Changing an antibody Fv against an Erythrobacter BolA protein

Our target is a BolA family transcriptional regulator from Erythrobacter.

Here is its sequence: MPMSAREIEDAILAALPGAVVELTDLAGDDDHWAAKVTAPQFAGLSRVAQHKLVYNALGGRMGGVLHALQVTTAVPT

And here is the starting Fv, numbered sequentially along each chain: VH: EVQLVESGGGLVQPGGSLRLSCAASGFTFSFYVMHWVRQAPGKGLEWVASILPLFGFTSYADSVKGRFTISADTSKNTAYLQMNSLRAEDTAVYYCAREGPYYPPSSRLLDYFEYWGQGTLVTVSS VL: DIQMTQSPSSLSASVGDRVTITCRASQSINSYLAWYQQKPGKAPKLLIYSATTLQSGVPSRFSGSRSGTDFTLTISSLQPEDFATYYCQQADLATDVITFGQGTKVEIK

This is the structural model for those sequences.
Amino acid sequence: MPMSAREIEDAILAALPGAVVELTDLAGDDDHWAAKVTAPQFAGLSRVAQHKLVYNALGGRMGGVLHALQVTTAVPT
Amino acid sequence: EVQLVESGGGLVQPGGSLRLSCAASGFTFSFYVMHWVRQAPGKGLEWVASILPLFGFTSYADSVKGRFTISADTSKNTAYLQMNSLRAEDTAVYYCAREGPYYPPSSRLLDYFEYWGQGTLVTVSS
Amino acid sequence: DIQMTQSPSSLSASVGDRVTITCRASQSINSYLAWYQQKPGKAPKLLIYSATTLQSGVPSRFSGSRSGTDFTLTISSLQPEDFATYYCQQADLATDVITFGQGTKVEIK
Repeated sequence: MPMSAREIEDAILAALPGAVVELTDLAGDDDHWAAKVTAPQFAGLSRVAQHKLVYNALGGRMGGVLHALQVTTAVPT
Repeated sequence: EVQLVESGGGLVQPGGSLRLSCAASGFTFSFYVMHWVRQAPGKGLEWVASILPLFGFTSYADSVKGRFTISADTSKNTAYLQMNSLRAEDTAVYYCAREGPYYPPSSRLLDYFEYWGQGTLVTVSS
Repeated sequence: DIQMTQSPSSLSASVGDRVTITCRASQSINSYLAWYQQKPGKAPKLLIYSATTLQSGVPSRFSGSRSGTDFTLTISSLQPEDFATYYCQQADLATDVITFGQGTKVEIK
């Protein structure tokens, strides 16, 4: 069973308190997602480090349910 | 079982080019940062380049910027190092390495090389 | 860039000795320093990550510690298989630059 939008958001928010997660259903199929993650924890980190934090939040569920997840990261203004 | 196998090393003249490959298996390739680390004969370890294959983000050591390009083909679970304008000081064993796991959910990063290949020798000599 | 100064560059020791190797960072870093062992003709092997955490399968005679910008690898009782070269490594999370210490060769006395 793929991860739902809620499951993706909950995992990210649990690991990155204060993050804002914006999910878009790219194909209208509840299976292909774009996530924009805005988190204070990203301040001072490289783009690679920021993306690794999102991966850490999703843990071992990468590859299975997240084969179709696009991620972008931002620092809060 | 995680495995990393380097290939493509050999003898090349100064100014020449060579492409190294790192074939990966036993893990979800696109989600792990892959690195190239080199070691000149009798010398220490020197980091060369990194790639996060899923997003194609790269970083390079100053010593190789503009000459080397790291890339990945996720359909083949393979990372590459394209080396152009080779110099004698590029002579080294080239290792590929994978960063540690993302398995525990964490806001902390794990920046260490958990798995290494056995290396491929590049010799740059007239 | 962050410089890692490793000392000593080499040492001679006997089986059973306590061995201490130090890496000093040129500026404050987080605790994400790693230690590697390398034998001639072989790839490096991870011993310790996050300055103090032992990698799975690594004997408990290896330990890591931190005091400020000084990081220490200790081998409590040197064994014949521990004669090797040891490297520390850090990553700058702002720039993705990765730096190794110069290495410490541990030789049989």

Every structure and binding effect I describe is computed, and none is measured.

We begin with L:L93T, in CDR-L3. I use L: for the binder's light chain, H: for its heavy chain, and no prefix for the target. This mutant is predicted to bind less strongly than the parent, meaning the best design so far. The leucine makes a backbone-to-backbone hydrogen bond with S46, whereas with threonine the binder cannot be placed reliably. A β-branched residue may disturb the loop, but we have no dependable contacts to check that against. We keep the leucine.

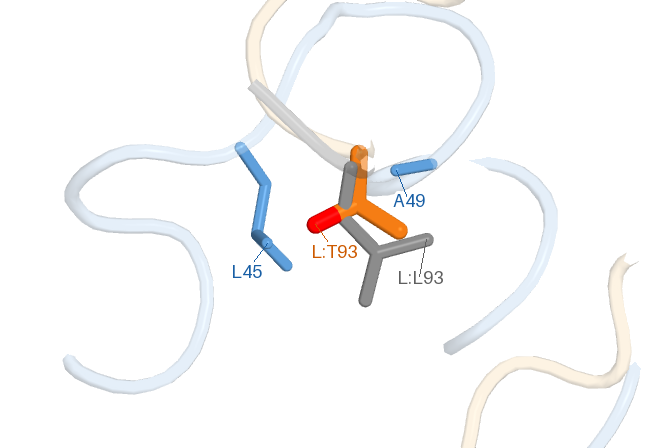
L:L93T beside L45 and A49, with the old side chain in gray, the new one in orange and the target's residues in blue. These views use one predicted model apiece and draw its polar contacts as dashes; the text goes by what most predictions agree on, which may be fewer bonds.

After H:S106G, in CDR-H3, modelled binding stays about where it was. The serine only grazes N56, and the glycine makes no lasting contact. This side chain seems to contribute little, and the parent is unchanged.

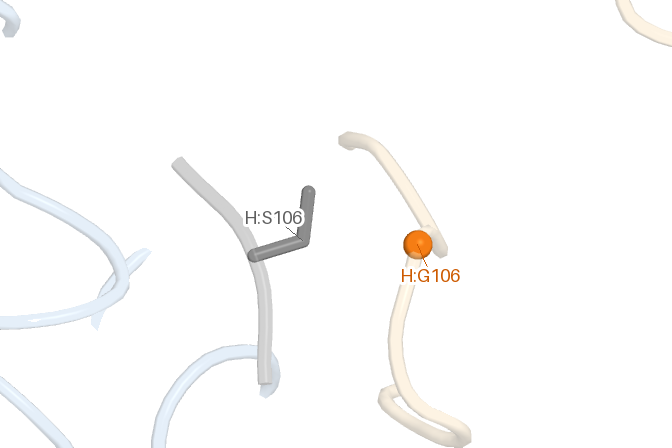
H:S106G, with the old binder laid onto the new pose and no target residue near enough to draw.

The short version for H:F57L, in CDR-H2, is likely no change. Leucine rests against R47, V48 and H51, just as phenylalanine does, so this helical patch apparently accepts a hydrophobic side chain without a ring. Elsewhere, the H:F31 backbone gains a hydrogen bond to Y55, H:L54 reaches L66, and H:Y102 trades K52 for G59. With no net gain, we stay with phenylalanine.

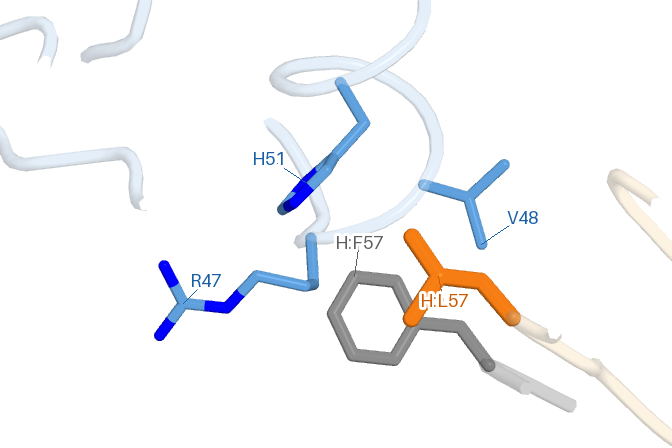
H:F57L beside the target's R47, V48 and H51.

For H:S107M, back in CDR-H3, the computed verdict is that it hardly matters. Neither serine nor the longer methionine settles against the target, so the extra hydrophobic surface seems to go unused. H:F31 picks up a contact with H67, but the change is not carried forward.

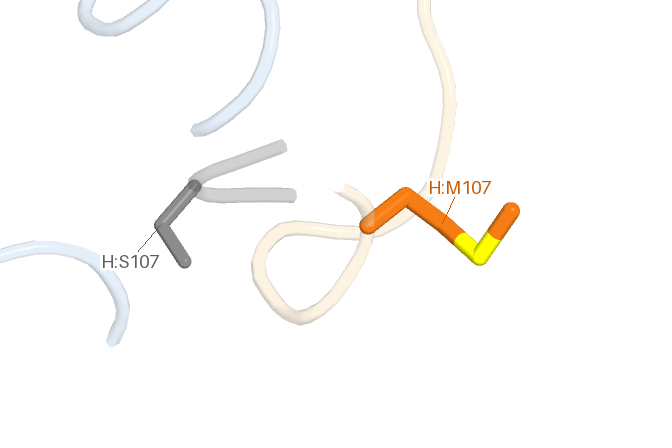
H:S107M, with the old binder overlaid on the new pose and no target residue within drawing range.

The H:L54Q mutant, in CDR-H2, is expected to bind more strongly than the parent. Leucine simply leans on Y55. Glutamine hydrogen-bonds to that tyrosine and also to the backbone of L69. Its amide can both donate and accept hydrogen bonds, so the gain plausibly comes from engaging polar groups that leucine cannot. This mutant becomes the parent.

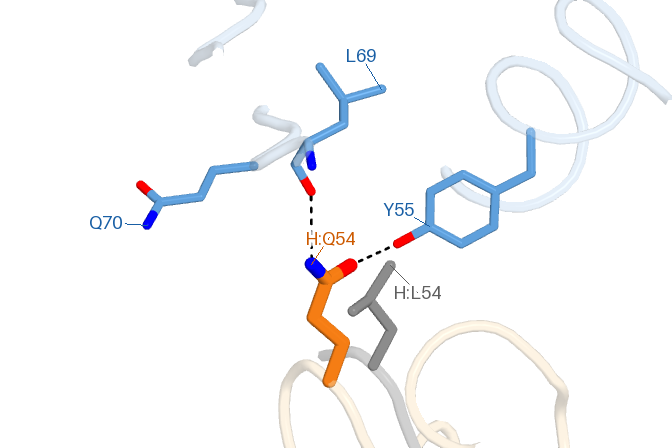
H:L54Q with the target's Y55, L69 and Q70.

Introduced into this new parent, H:R108I has no appreciable effect on predicted binding. The arginine, in CDR-H3, hydrogen-bonds to N56 through its backbone, while isoleucine only brushes that residue. Meanwhile H:Y102 gains a backbone-to-backbone hydrogen bond with G59, and H:Y103 settles against G59 and G60. Those gains may offset the loss, and we keep arginine.

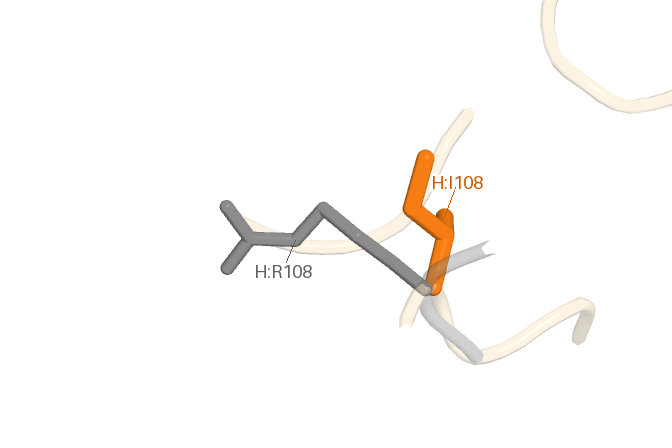
H:R108I, with no target residue close enough to be shown.

Turning to CDR-L3, we find that L:A94P is predicted to bind less strongly than the parent. Alanine and proline both sit lightly against G44, L45 and S46, so the contacts don't explain the drop. Proline does restrict the backbone, right beside H-bonding residue L:L93, and that may be the cost. Alanine stays.

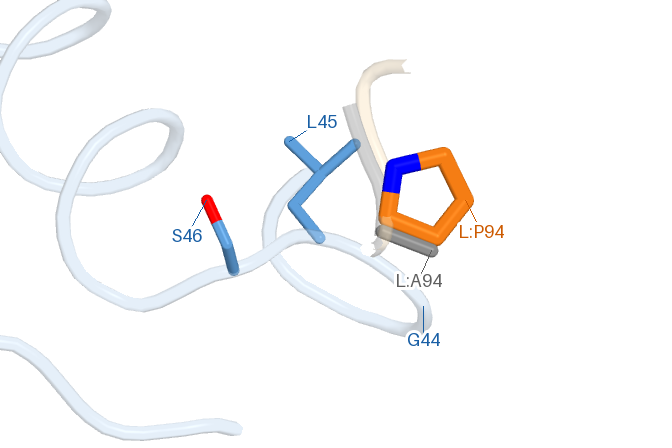
L:A94P next to the target's G44, L45 and S46.

With H:Y102L, in CDR-H3, modelled binding goes down. The tyrosine spreads across K52, Y55, N56, G59 and M62, spanning a target helix and the loop that follows it. Leucine holds on to only Y55 and M62, and a new contact between H:Y103 and G59 doesn't make up the difference. This surface appears to need a broad side chain, so we retain the tyrosine.

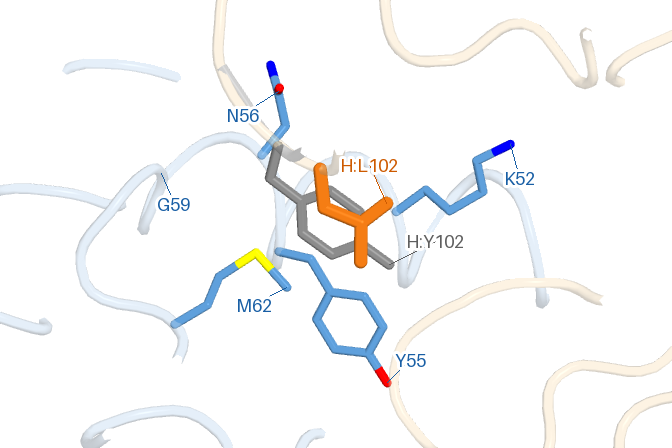
H:Y102L among the target's K52, Y55, N56, G59 and M62.

In brief, L:D96F, in CDR-L3, likely means worse binding. The aspartate hydrogen-bonds to S46 and lies against V48. Phenylalanine keeps the V48 contact but has no polar group to offer the serine. The pose also shifts, and H:Y102 comes away from K52. Both the missing bond and the added bulk could be responsible, and the change is dropped.

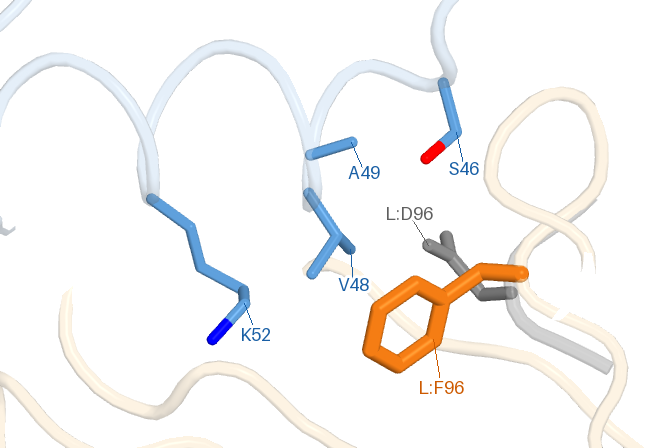
L:D96F with the target's S46, V48, A49 and K52.

The computed verdict on H:F31N, in CDR-H1, is unfavorable. In the parent, this phenylalanine covers Y55, M62, G63 and H67, whereas asparagine reaches only M62. H:Y102 again loses K52. A small polar amide is probably a poor substitute for a ring lying among aromatic and methionine side chains. We keep phenylalanine.

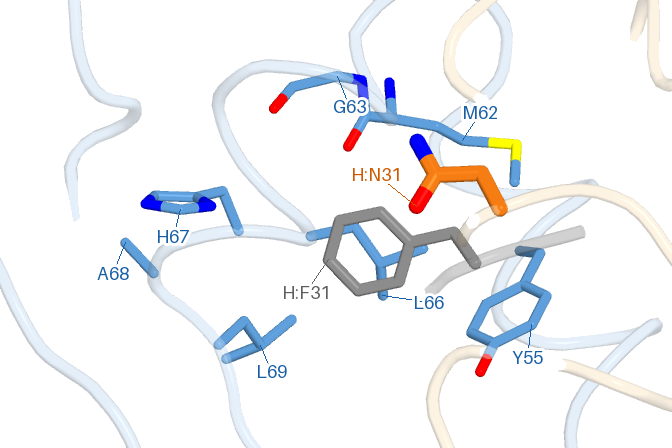
H:F31N with the target's Y55, M62, G63 and the stretch from L66 to L69.

The H:F55W mutant, in CDR-H2, is expected to bind on a par with the parent. Tryptophan preserves phenylalanine's packing with H51 and V71, and adds hydrogen bonds to H51 and the V71 backbone. On the other side of the balance, H:Y102 loses its contact with K52. New hydrogen bonds replace bonds to water, which may be another reason they bring no net benefit here. The parent stands.

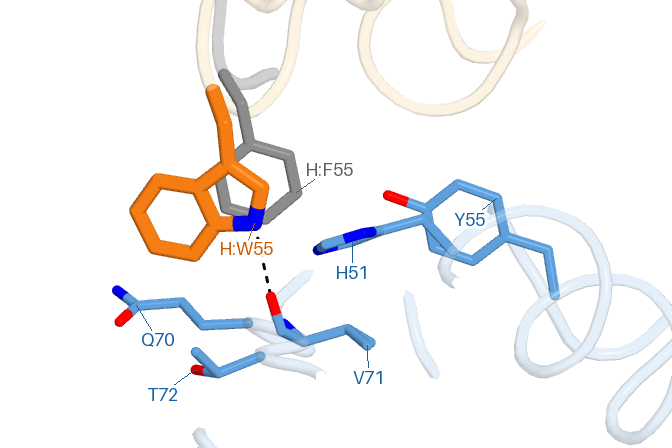
H:F55W beside the target's H51, Y55, Q70, V71 and T72.

Putting L:A94V into CDR-L3 impairs predicted binding. Alanine skims G44, L45 and S46, and valine skims just G44 and S46, a difference too small to explain much. Since proline also does worse, this position may prefer a small residue that places few demands on the backbone. Again we keep alanine.

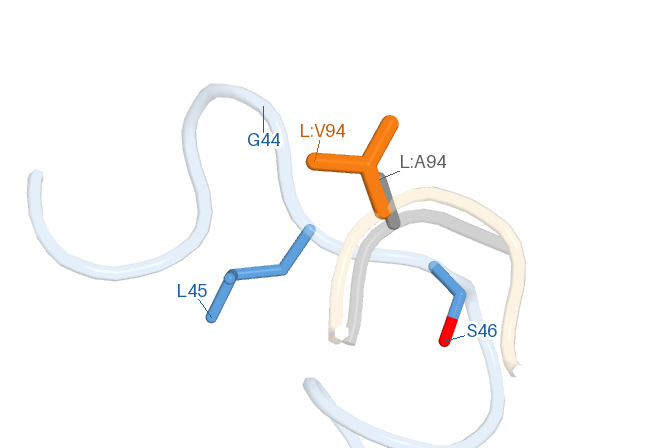
L:A94V next to the target's G44, L45 and S46.

In the same loop, the L:D96P mutant is predicted to bind far less strongly than the parent. Where aspartate engages S46 and V48, proline leaves us without a trustworthy pose at all. Like phenylalanine, its side chain cannot hydrogen-bond to S46, and its ring may also distort the loop, though that is only an inference. Aspartate stays.

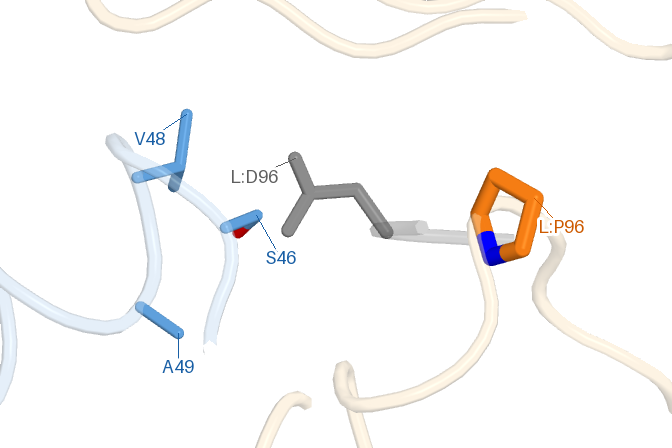
L:D96P, with the mutant laid onto the parent's pose beside the target's S46, V48 and A49.

After H:Y103N, in CDR-H3, modelled binding goes up. Both residues hydrogen-bond to N56 through their backbone, an interaction that needs no ring. What is new is next door, where H:P104 now rests on A57. Removing the aromatic side chain may let the loop sit better against the end of the helix. We carry this change forward alongside H:L54Q.

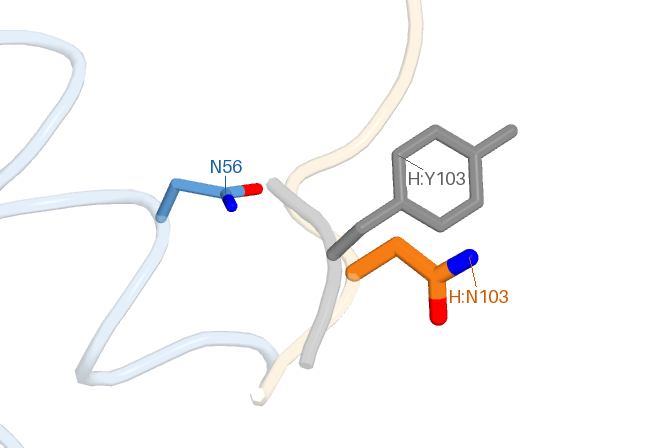
H:Y103N beside the target's N56.

At the same position, the short version for H:N103R is likely better binding. The backbone hydrogen bond to N56 persists, and arginine adds no contact of its own. In fact, H:Q54 loses its bond to the L69 backbone, H:F55 leaves V71, and H:E99 no longer packs against K52, although their salt bridge remains. So the contacts don't account for this gain. Arginine replaces asparagine in the parent.

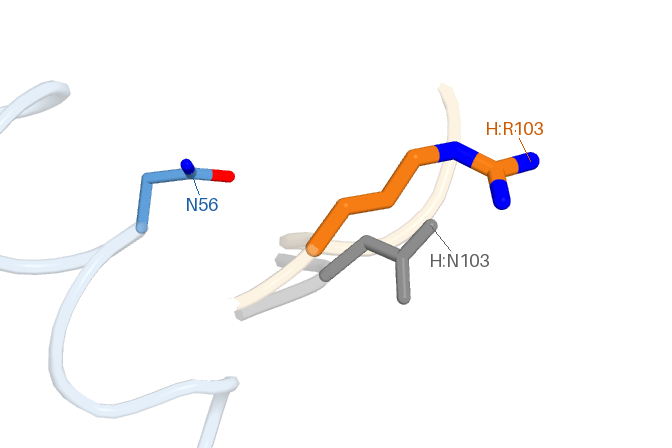
H:N103R beside the target's N56.

For H:Y102V, one residue earlier in CDR-H3, the computed verdict is strongly detrimental. In the current parent the tyrosine lies across Y55, N56, G59 and M62, and valine reaches only N56. As with leucine, a smaller aliphatic side chain seems unable to cover the surface that the ring does. We keep tyrosine.

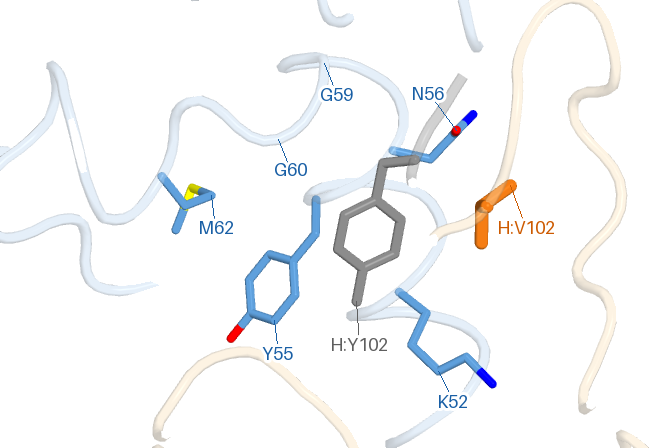
H:Y102V among the target's K52, Y55, N56, G59, G60 and M62.

The H:P104H mutant, also in CDR-H3, is expected to bind more weakly than the parent. Proline nestles against A57 and G59, while histidine makes only glancing contact with N56, and the H:S106 backbone loses its hydrogen bond to N56. H:Q54 regains the L69 backbone and H:Y102 regains K52, but that is not enough. Proline may be holding the loop in a useful shape, and it stays.

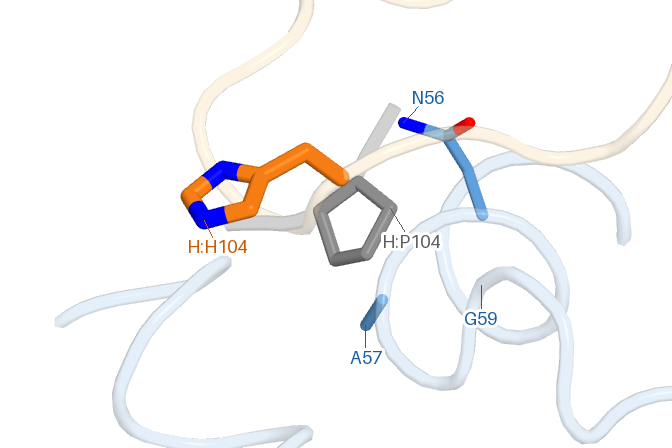
H:P104H with the target's N56, A57 and G59.

Introduced at that same site, H:P104T impairs predicted binding. Threonine keeps proline's contacts with A57 and G59 and adds L58. Here too, H:Q54 recovers its bond to the L69 backbone and H:Y102 returns to K52. Contacts alone would therefore mislead us. What histidine and threonine both lack is proline's constraint on the backbone, which is a plausible reason for both results. The parent is unchanged.

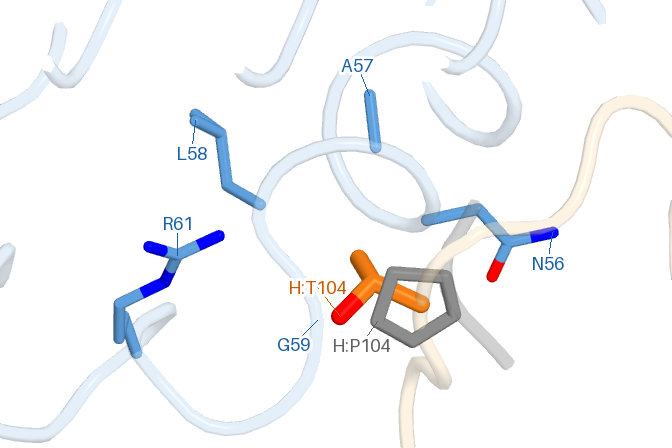
H:P104T with the target's N56, A57, L58, G59 and R61.

The best design overall is therefore H:L54Q+H:Y103R. It is predicted to bind far better than the starting Fv, with moderate confidence in the modelled interface.

Here is its sequence: VH: EVQLVESGGGLVQPGGSLRLSCAASGFTFSFYVMHWVRQAPGKGLEWVASILPQFGFTSYADSVKGRFTISADTSKNTAYLQMNSLRAEDTAVYYCAREGPYRPPSSRLLDYFEYWGQGTLVTVSS VL: DIQMTQSPSSLSASVGDRVTITCRASQSINSYLAWYQQKPGKAPKLLIYSATTLQSGVPSRFSGSRSGTDFTLTISSLQPEDFATYYCQQADLATDVITFGQGTKVEIK

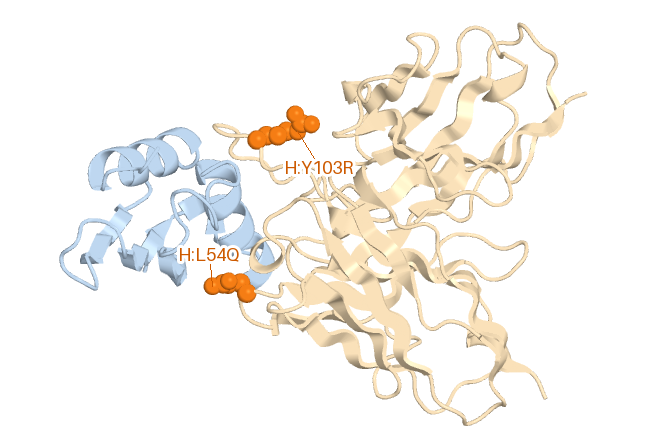
The whole final complex, with the target in pale blue, the binder in pale orange and the changed side chains, H:Q54 and H:R103, as orange spheres.

So what does this target want from a binder? The predictions favor broad aromatic side chains at H:F31 and H:Y102, covering the surface around Y55 and M62. Along the helix, H:F55 and H:F57 supply hydrophobic packing around H51, with some latitude, since tryptophan at the former or leucine at the latter does about as well. H:E99 and H:D111 form salt bridges with K52, and H:L109 lies against A49, K52 and L53, although no mutant tests those binder positions.

The predicted gains come from polar residues. Glutamine is favored over leucine at H:54, even though the hydrogen bonds it first makes are not evident in the final complex. At H:103, where the backbone holds N56, arginine is favored over asparagine, and asparagine over tyrosine. Beside it, H:P104 is best left as proline. On the light chain, the predictions favor keeping L:L93 and L:D96 for their hydrogen bonds to S46, with a small alanine at L:94.

The changes to avoid, on this computed evidence, are shrinking the rings at H:31 and H:102, replacing the proline at H:104, and bringing proline, β-branching or aromatic bulk into the CDR-L3 positions that face S46.